Changing a minibinder against a JAB domain-containing protein

The target is a JAB domain-containing protein from Nitrososphaeria.

Target sequence: MDFGFLGGKKNKDPDQNRRKKKTIAITQNVINGLISYAKMHHPFEGILILGGERKKTEIFINNLVIPPFSVHGPFYSGFPINELPFDLNYLGTAHSHPSGSSQPSLEDLNHFYGIISIIICHPYEEEDIHAYDSQGREVLFERRN

Starting binder: SPEEVYRLFRRYYSEEQIRQRLRPFLKMLGISYEDLTREERLAALEEMYNKFNTPNIRFALPQ

Folding the sequences together gives this model.
């Protein structure tokens, strides 16, 4: 009897394609900017756009863009993507969680933009910064300079 | 000048959007937006723009 989704028939594991994960690097100035911006908006969510470069072996986040429109609230922030300036190298978004939860909400996952999402949660210190891929899985990053 | 910064913002932001950006900035400084004159609000907008007009962080504004 097939167990379908509940227990999963463990066939021979499908070939695990070796996934080449790029390193995610974030400059100290971006880290400091995330912290300052989140504290400024507390107790409401703040949202920023992550700028930088998509290189062969890494995703390098080195600047922040304040979006032209956002709705600020304790549990939600967002912006219309079509109002972003032409010619910026956008990698994703960062937003704050005044609740202190590091976890992406369902709405965060449904409105995922770019290739990386950052959540910084209260009390907004460097250790409160968490990065996620488009499937909501946490990914590691390294501080650059 | 404050008027130049204001016109720059208005090309892309409504008055309400400017207020939504400026009020939290002023609150961090212990200043109530509602207590300021128009001239003081324009000067504060320029100060905020200058703080967030760096290679590391900037407003999304037209080129």
């Amino acid at each position: 009897m097939d167990f379908g989704f509940l227990g999963g028939k463990k066939n021979k594991d499908p070939d695990q394609n070796r996934r080449k994960k790029k390193t995610i690097a974030i400059t100290q100035n971006v880290i400091n900017g995330l912290i300052s911006y989140a504290k400024m908006h507390h107790p409401f969510e703040g949202i920023l756009i992550l700028g930088g470069e998509r290189k062969k072996t890494e995703i390098f986040i080195n600047n922040l863009v304040i979006p032209p429109f956002s709705v600020h609230g304790p549990f939600y922030s967002g912006f219309p993507i079509n109002e972003l300036p032409f010619d910026l190298n956008y990698l994703g978004t960062a937003h704050s969680h005044p609740s202190g939860s590091s976890q992406p909400s369902l709405e965060d996952l449904n409105h995922f933009y770019g290739i990386i999402s950052i959540i910084i949660c209260h009390p907004y210190e460097e250790e409160d910064i968490h990065a996620y891929d488009s499937q909501g899985r946490e990914v590691l990053f390294e501080r650059r300079n | 000048s404050p008027e130049e910064v204001y016109r720059l913002f208005r090309r892309y932001y409504s008055e309400e959007q400017i207020r939504q950006r400026l009020r939290p900035f002023l609150k961090m400084l212990g200043i109530s937006y509602e207590d300021l004159t128009r001239e003081e609000r324009l000067a504060a907008l320029e100060e905020m723009y200058n703080k967030f007009n760096t290679p590391n962080i900037r407003f999304a504004l037209p080129q």

All structures and outcomes described here are computed predictions, and none has been verified by measurement.

1. In the presence of I57T, predicted binding is greatly diminished. The binder's I57 sits on its short strand, against target L64 and I66. Threonine has the same branching but is smaller and polar, probably a poor match for these hydrophobic partners, and the model can no longer place the binder reliably. The starting design remains the current lead.

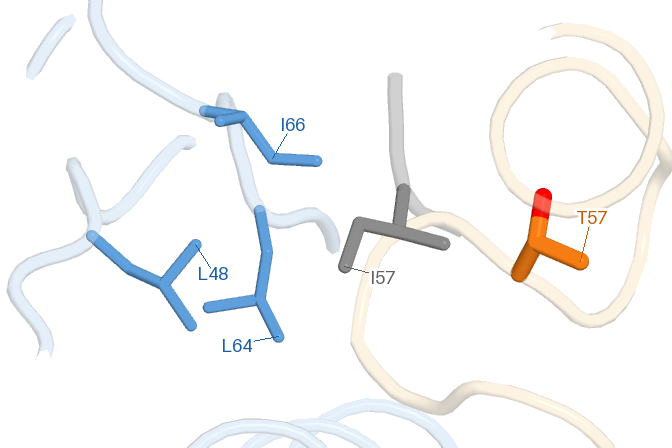
I57T overlaid on the earlier pose, with the old side chain in gray, the new one in orange and target L48, L64 and I66 in blue. Throughout, dashed lines are the polar contacts of just the one model drawn; the text follows the consensus of the predictions, so the two can differ.

2. With Q17I/F25L, the binder is predicted to hold the target less firmly. Both positions lie on its second helix, where Q17 grazes target P68 and F69, and F25 brushes target M40. The variant has no dependable binding arrangement to inspect, so either the lost amide or the lost ring could be responsible. Neither change is kept.

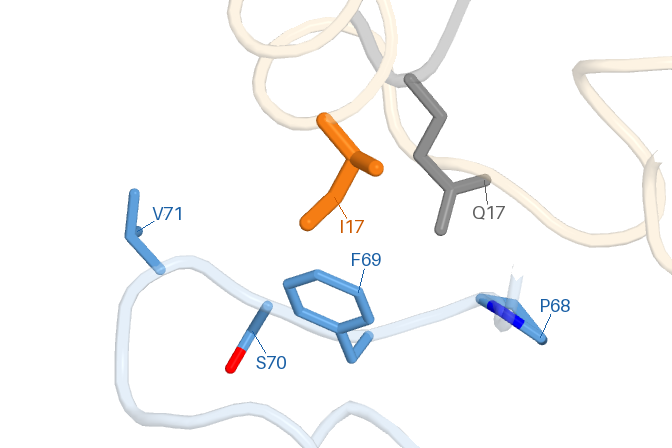
Q17I beside target P68, F69, S70 and V71.

3. Y13V leaves the design a much weaker predicted binder, and is dropped. From a binder loop, Y13 rests against target P68. Aromatic rings pair well with proline, and valine is probably too short to take over that job. How the variant would sit on the target is uncertain.

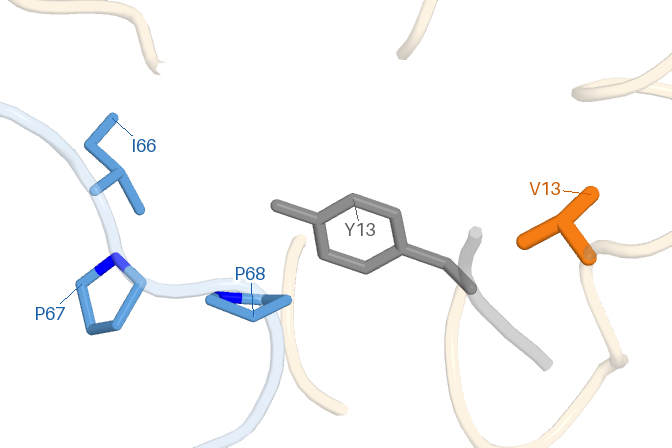
Y13V overlaid on the earlier pose, near target I66, P67 and P68.

4. In the presence of P55A/A60R, modelled binding falls sharply. These loop positions flank the binder's strand: P55 lightly touches target N62 and N63, while A60 forms a backbone hydrogen bond with target I66. Losing proline's rigidity or adding arginine's bulk might upset this stretch, but there is no convincing complex to tell us which. The current lead stays.

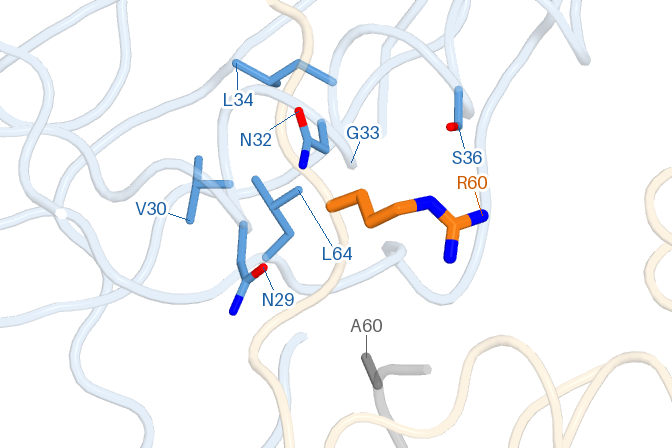
A60R overlaid on the earlier pose, with target residues including N29, G33 and L64.

5. With Y13M/F52D, the binder is expected to hold the target far less firmly. Its loops lose the Y13 ring on target P68 and the F52 ring on target M40 and I66, and no clear placement emerges. A charged aspartate seems ill suited to that greasy patch, though step 3 shows that replacing Y13 alone can be costly. The pair is discarded.

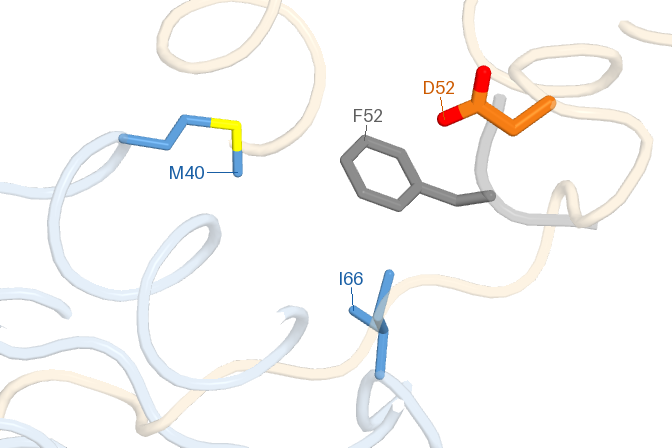
F52D overlaid on the earlier pose, next to target M40 and I66.

6. R21L/M28Y leaves the design a stronger predicted binder and becomes the current lead. On the second helix, R21 lies against target I66 and hydrogen bonds to the backbone of target P67 and P68; leucine gives up those bonds and only skims I66. At binder position 28, tyrosine takes over methionine's contact with target M40. Its broad ring may cover that side chain better, but the contacts do not clearly explain the gain, and neither change is tested alone.

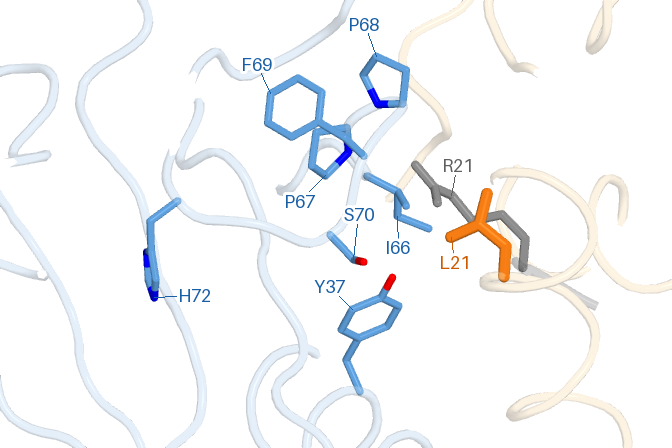
R21L among target residues including Y37, I66, P67 and P68.

7. In the presence of R58F/F59M, predicted binding drops steeply. On the binder's strand, R58 makes backbone hydrogen bonds with target L64 and I66, and F59 presses against that same I66. New side chains could in principle preserve backbone pairing, yet the model finds no trustworthy fit. The lost charge, the lost ring at 59 or both may matter, and the changes are set aside.

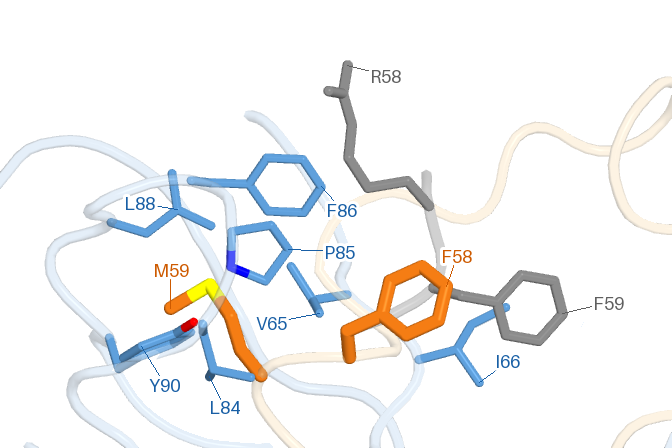
R58F/F59M overlaid on the earlier pose, with target residues including V65, I66, L84 and P85.

8. With P24A, the binder holds the target more firmly in the model, giving a new current lead. P24, on the second helix, leans on target H41, whereas alanine makes only light contact with target M40 and H41. Extra contact is therefore an unlikely explanation. More plausibly, alanine restores the backbone NH that proline lacks and lets the helix settle more comfortably.

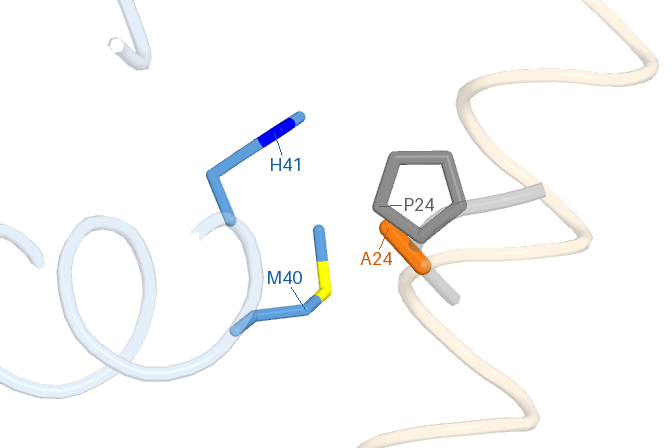
P24A beside target M40 and H41.

9. F25L/F59L leaves the design a far weaker binder by prediction, and is not kept. In the current lead, F25 sits against target M40 and F59 against target I66. With leucines at both positions, the binder's placement becomes unreliable. Leucine is still hydrophobic, which suggests that at least one of these sites needs the size or flat shape of a ring.

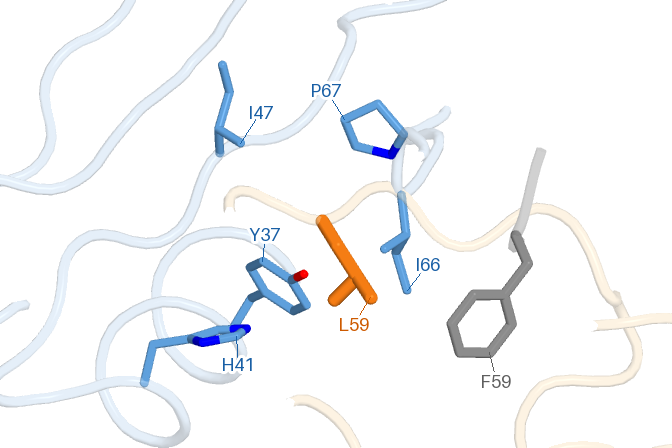
F59L overlaid on the earlier pose, near target Y37, H41, I47, I66 and P67.

10. In the presence of L21M/A24V, computed binding is diminished. Both new helix residues reach target F69, and V24 sits more closely against target M40 and H41. Elsewhere, however, binder Y13, Q17 and F25 lose their packing against target P67, P68 and M40, respectively. The new contacts may shift the binder at the expense of existing ones, and the current lead stands.

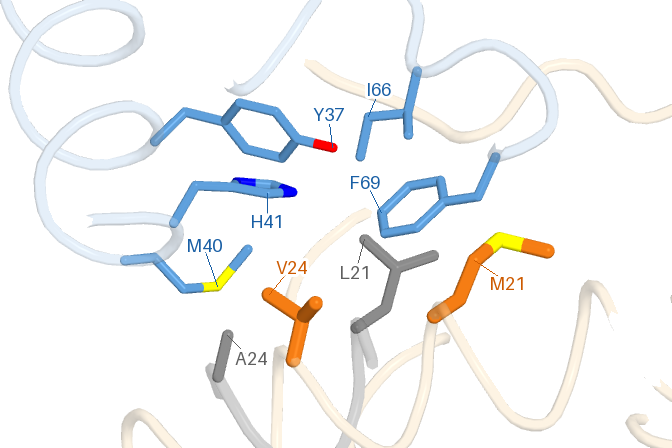
L21M/A24V with target Y37, M40, H41, I66 and F69.

11. With Y28M/L29K, the binder is predicted to hold the target about as firmly. Y28 contacts target K39 and M40, while methionine keeps only M40. Binder A24 also settles against target M40, perhaps compensating. Position 29, on the same binder helix, makes no lasting target contact as either leucine or lysine. The pair is not carried forward.

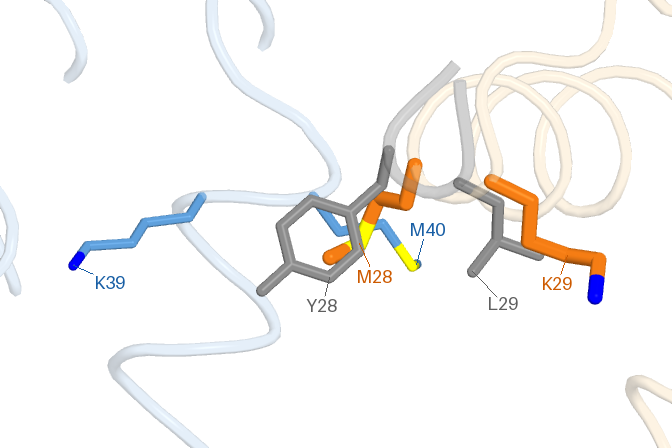
Y28M/L29K with target K39 and M40.

12. L21H/R58K leaves the design about an equally good binder in the model. Histidine exchanges L21's faint contacts with target Y37, H41 and I66 for a hydrogen bond to the backbone of target P67. Lysine loses R58's contact with target V65 but keeps the positive charge and the backbone bonds to target L64 and I66. These trades appear tolerable together, and the current lead is unchanged.

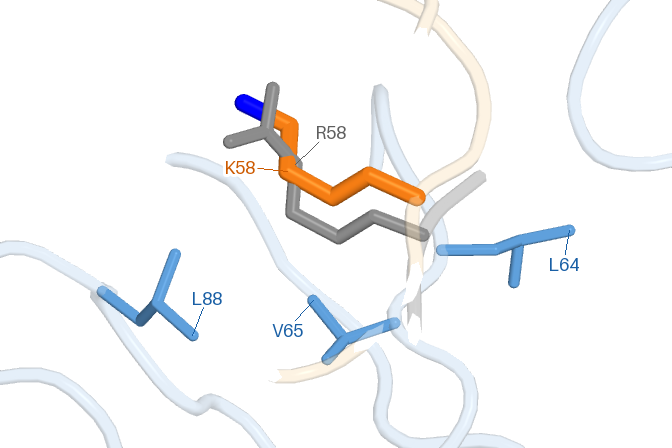
R58K near target L64, V65 and L88.

13. In the presence of A24P/Y28M, predicted binding is much diminished. Proline returns to the binder's helix against target H41, methionine keeps target M40 but loses K39, and binder Q17 no longer rests on target P68. Step 8 makes the proline a likely contributor. Y28M is tolerated in step 11's pairing but could add to the damage here. Both changes are dropped.

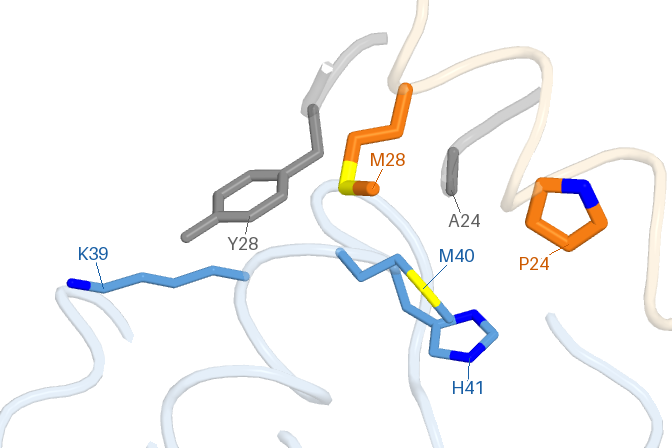
A24P/Y28M beside target K39, M40 and H41.

14. With N56K/F59L, the binder's modelled hold is far looser. N56, in the loop just before the strand, nestles against target N29 and hydrogen bonds to the backbone of target N29 and V30, while its own backbone pairs with target L64. A long lysine is unlikely to mimic that compact amide, and F59L again removes the ring on target I66. The resulting complex is too uncertain to separate these effects, and the current lead stays.

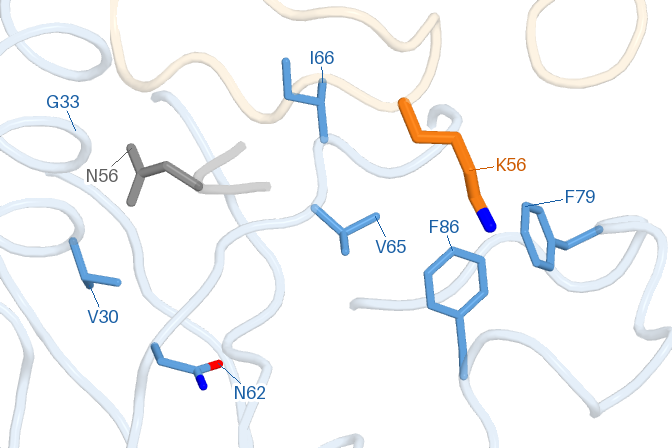
N56K overlaid on the earlier pose, with target residues including V30, G33 and N62.

15. S32R leaves the design a weaker predicted binder, and is discarded. Neither serine nor arginine makes consistent contact with the target from this binder loop, yet binder F25 loses its packing against target M40. The effect is presumably indirect, perhaps through the way the loop positions the second helix.

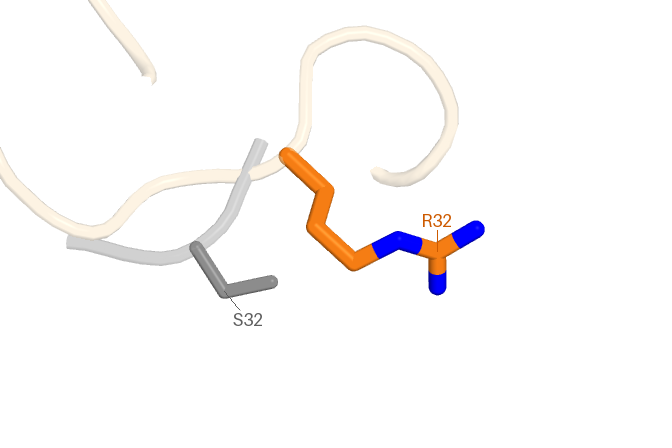
S32R, with no target residue close enough to be drawn.

16. In the presence of K27R/L29K, predicted binding is enhanced, and this variant becomes the current lead. On the second helix, K27 only grazes target H42 and P43, whereas arginine lies against target F44. Binder L21 and A24 also close up against target I66 and H41, respectively, while position 29 still has no stable target contact. Arginine's flat guanidinium group suits an aromatic partner, a plausible reason for the gain, but L29K may contribute indirectly.

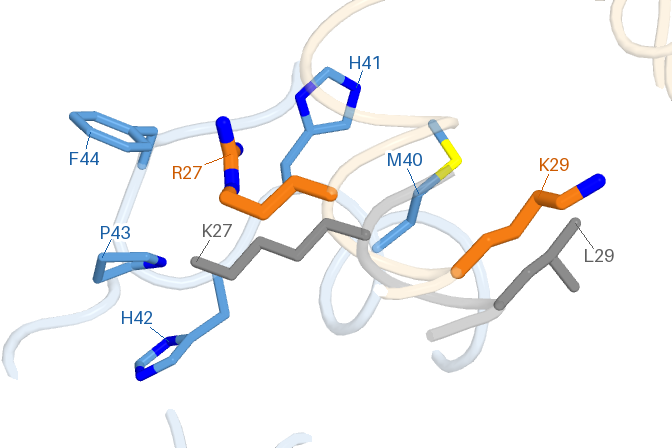
K27R/L29K with target M40, H41, H42, P43 and F44.

17. With R27Q/L61F, the binder is expected to hold the target much less firmly. Glutamine swaps R27's contact with target F44 for a hydrogen bond to the backbone of target H42. In the binder's tail, phenylalanine loses L61's slight touch on target P85. The result fits a useful role for the F44 contact, though either change could be at fault. Neither is kept.

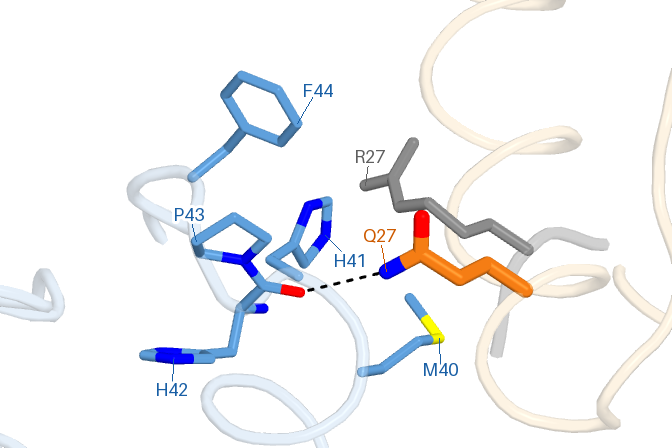
R27Q with target residues including H42, P43 and F44.

18. R58E leaves the design a far weaker predicted binder, and is rejected. R58 pairs with target L64 and I66 through its backbone, which glutamate could also do, yet the model cannot settle on a complex. The contacts alone do not explain this. A preference for a long, positive side chain would fit both the tolerated lysine in step 12 and the setback involving phenylalanine in step 7.

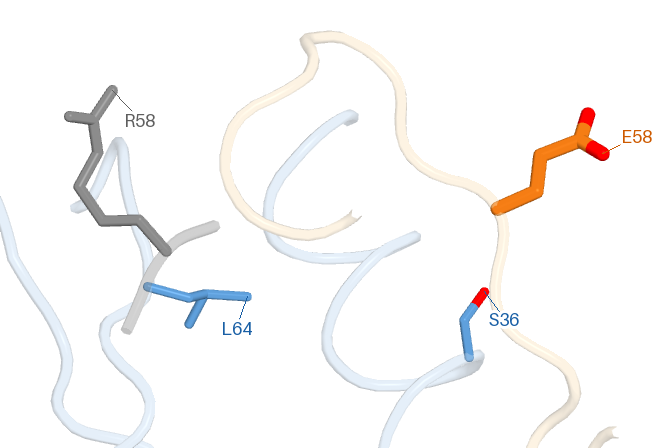
R58E overlaid on the earlier pose, with target S36 and L64.

19. In the presence of F25L/N56F, computed binding is greatly reduced. The binder loses the F25 ring against target M40, and the N56 amide beside target N29 gives way to a bulky side chain unable to replace its hydrogen bonding. No reliable arrangement remains. F25L has only appeared in losing pairs, so its share of the harm is unknown. The current lead is retained.

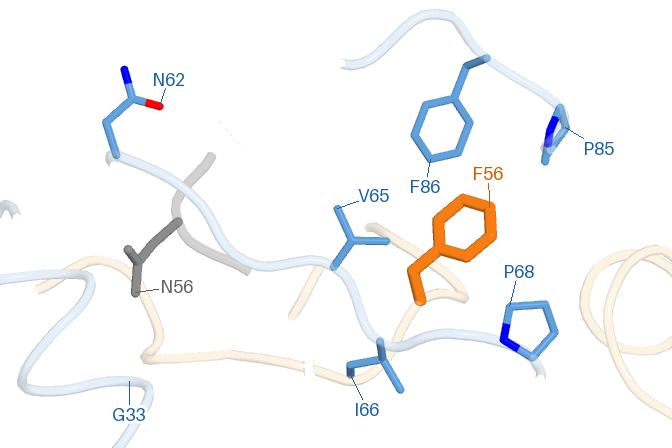
N56F overlaid on the earlier pose, with target residues including G33, N62, V65 and I66.

The best design overall comes from step 16 and carries R21L/P24A/K27R/M28Y/L29K. It is predicted to bind far better than the starting design, with a confidently modelled interface.

Final binder: SPEEVYRLFRRYYSEEQIRQLLRAFLRYKGISYEDLTREERLAALEEMYNKFNTPNIRFALPQ

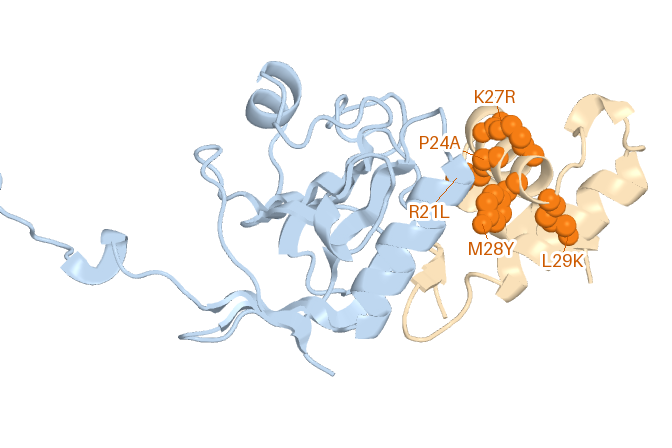
The whole final complex, with the target in pale blue, the binder in pale orange and the side chains that differ from the start as orange spheres.

So what does this target want? The predictions favor a binder whose N56, R58 and A60 pair backbone to backbone with target L64 and I66. Hydrophobic side chains surround that pairing: binder I57 covers both of those target residues, and L21, F52 and F59 gather around target I66. Isoleucine is preferred to threonine at binder position 57, and a positive side chain appears to suit 58. Nearby, the binder's aromatic Y13 and polar Q17 rest against target P68 and hydrogen bond to the target's backbone.

Along the binder's second helix, the predictions favor a small, helix-friendly alanine at 24 against target H41. They also support aromatic rings at 25 and 28 on target M40, and arginine at 27 against target F44, although that evidence comes from paired changes.

The clearest things to avoid in the binder are valine at 13, proline at 24, arginine at 32, threonine at 57 and glutamate at 58. Replacing N56 or the rings of F25, F52 and F59 also looks risky, though none is tested alone. Finally, the predictions favor new contacts that leave the rest of the interface seated, since a closer fit at one position can come with losses elsewhere.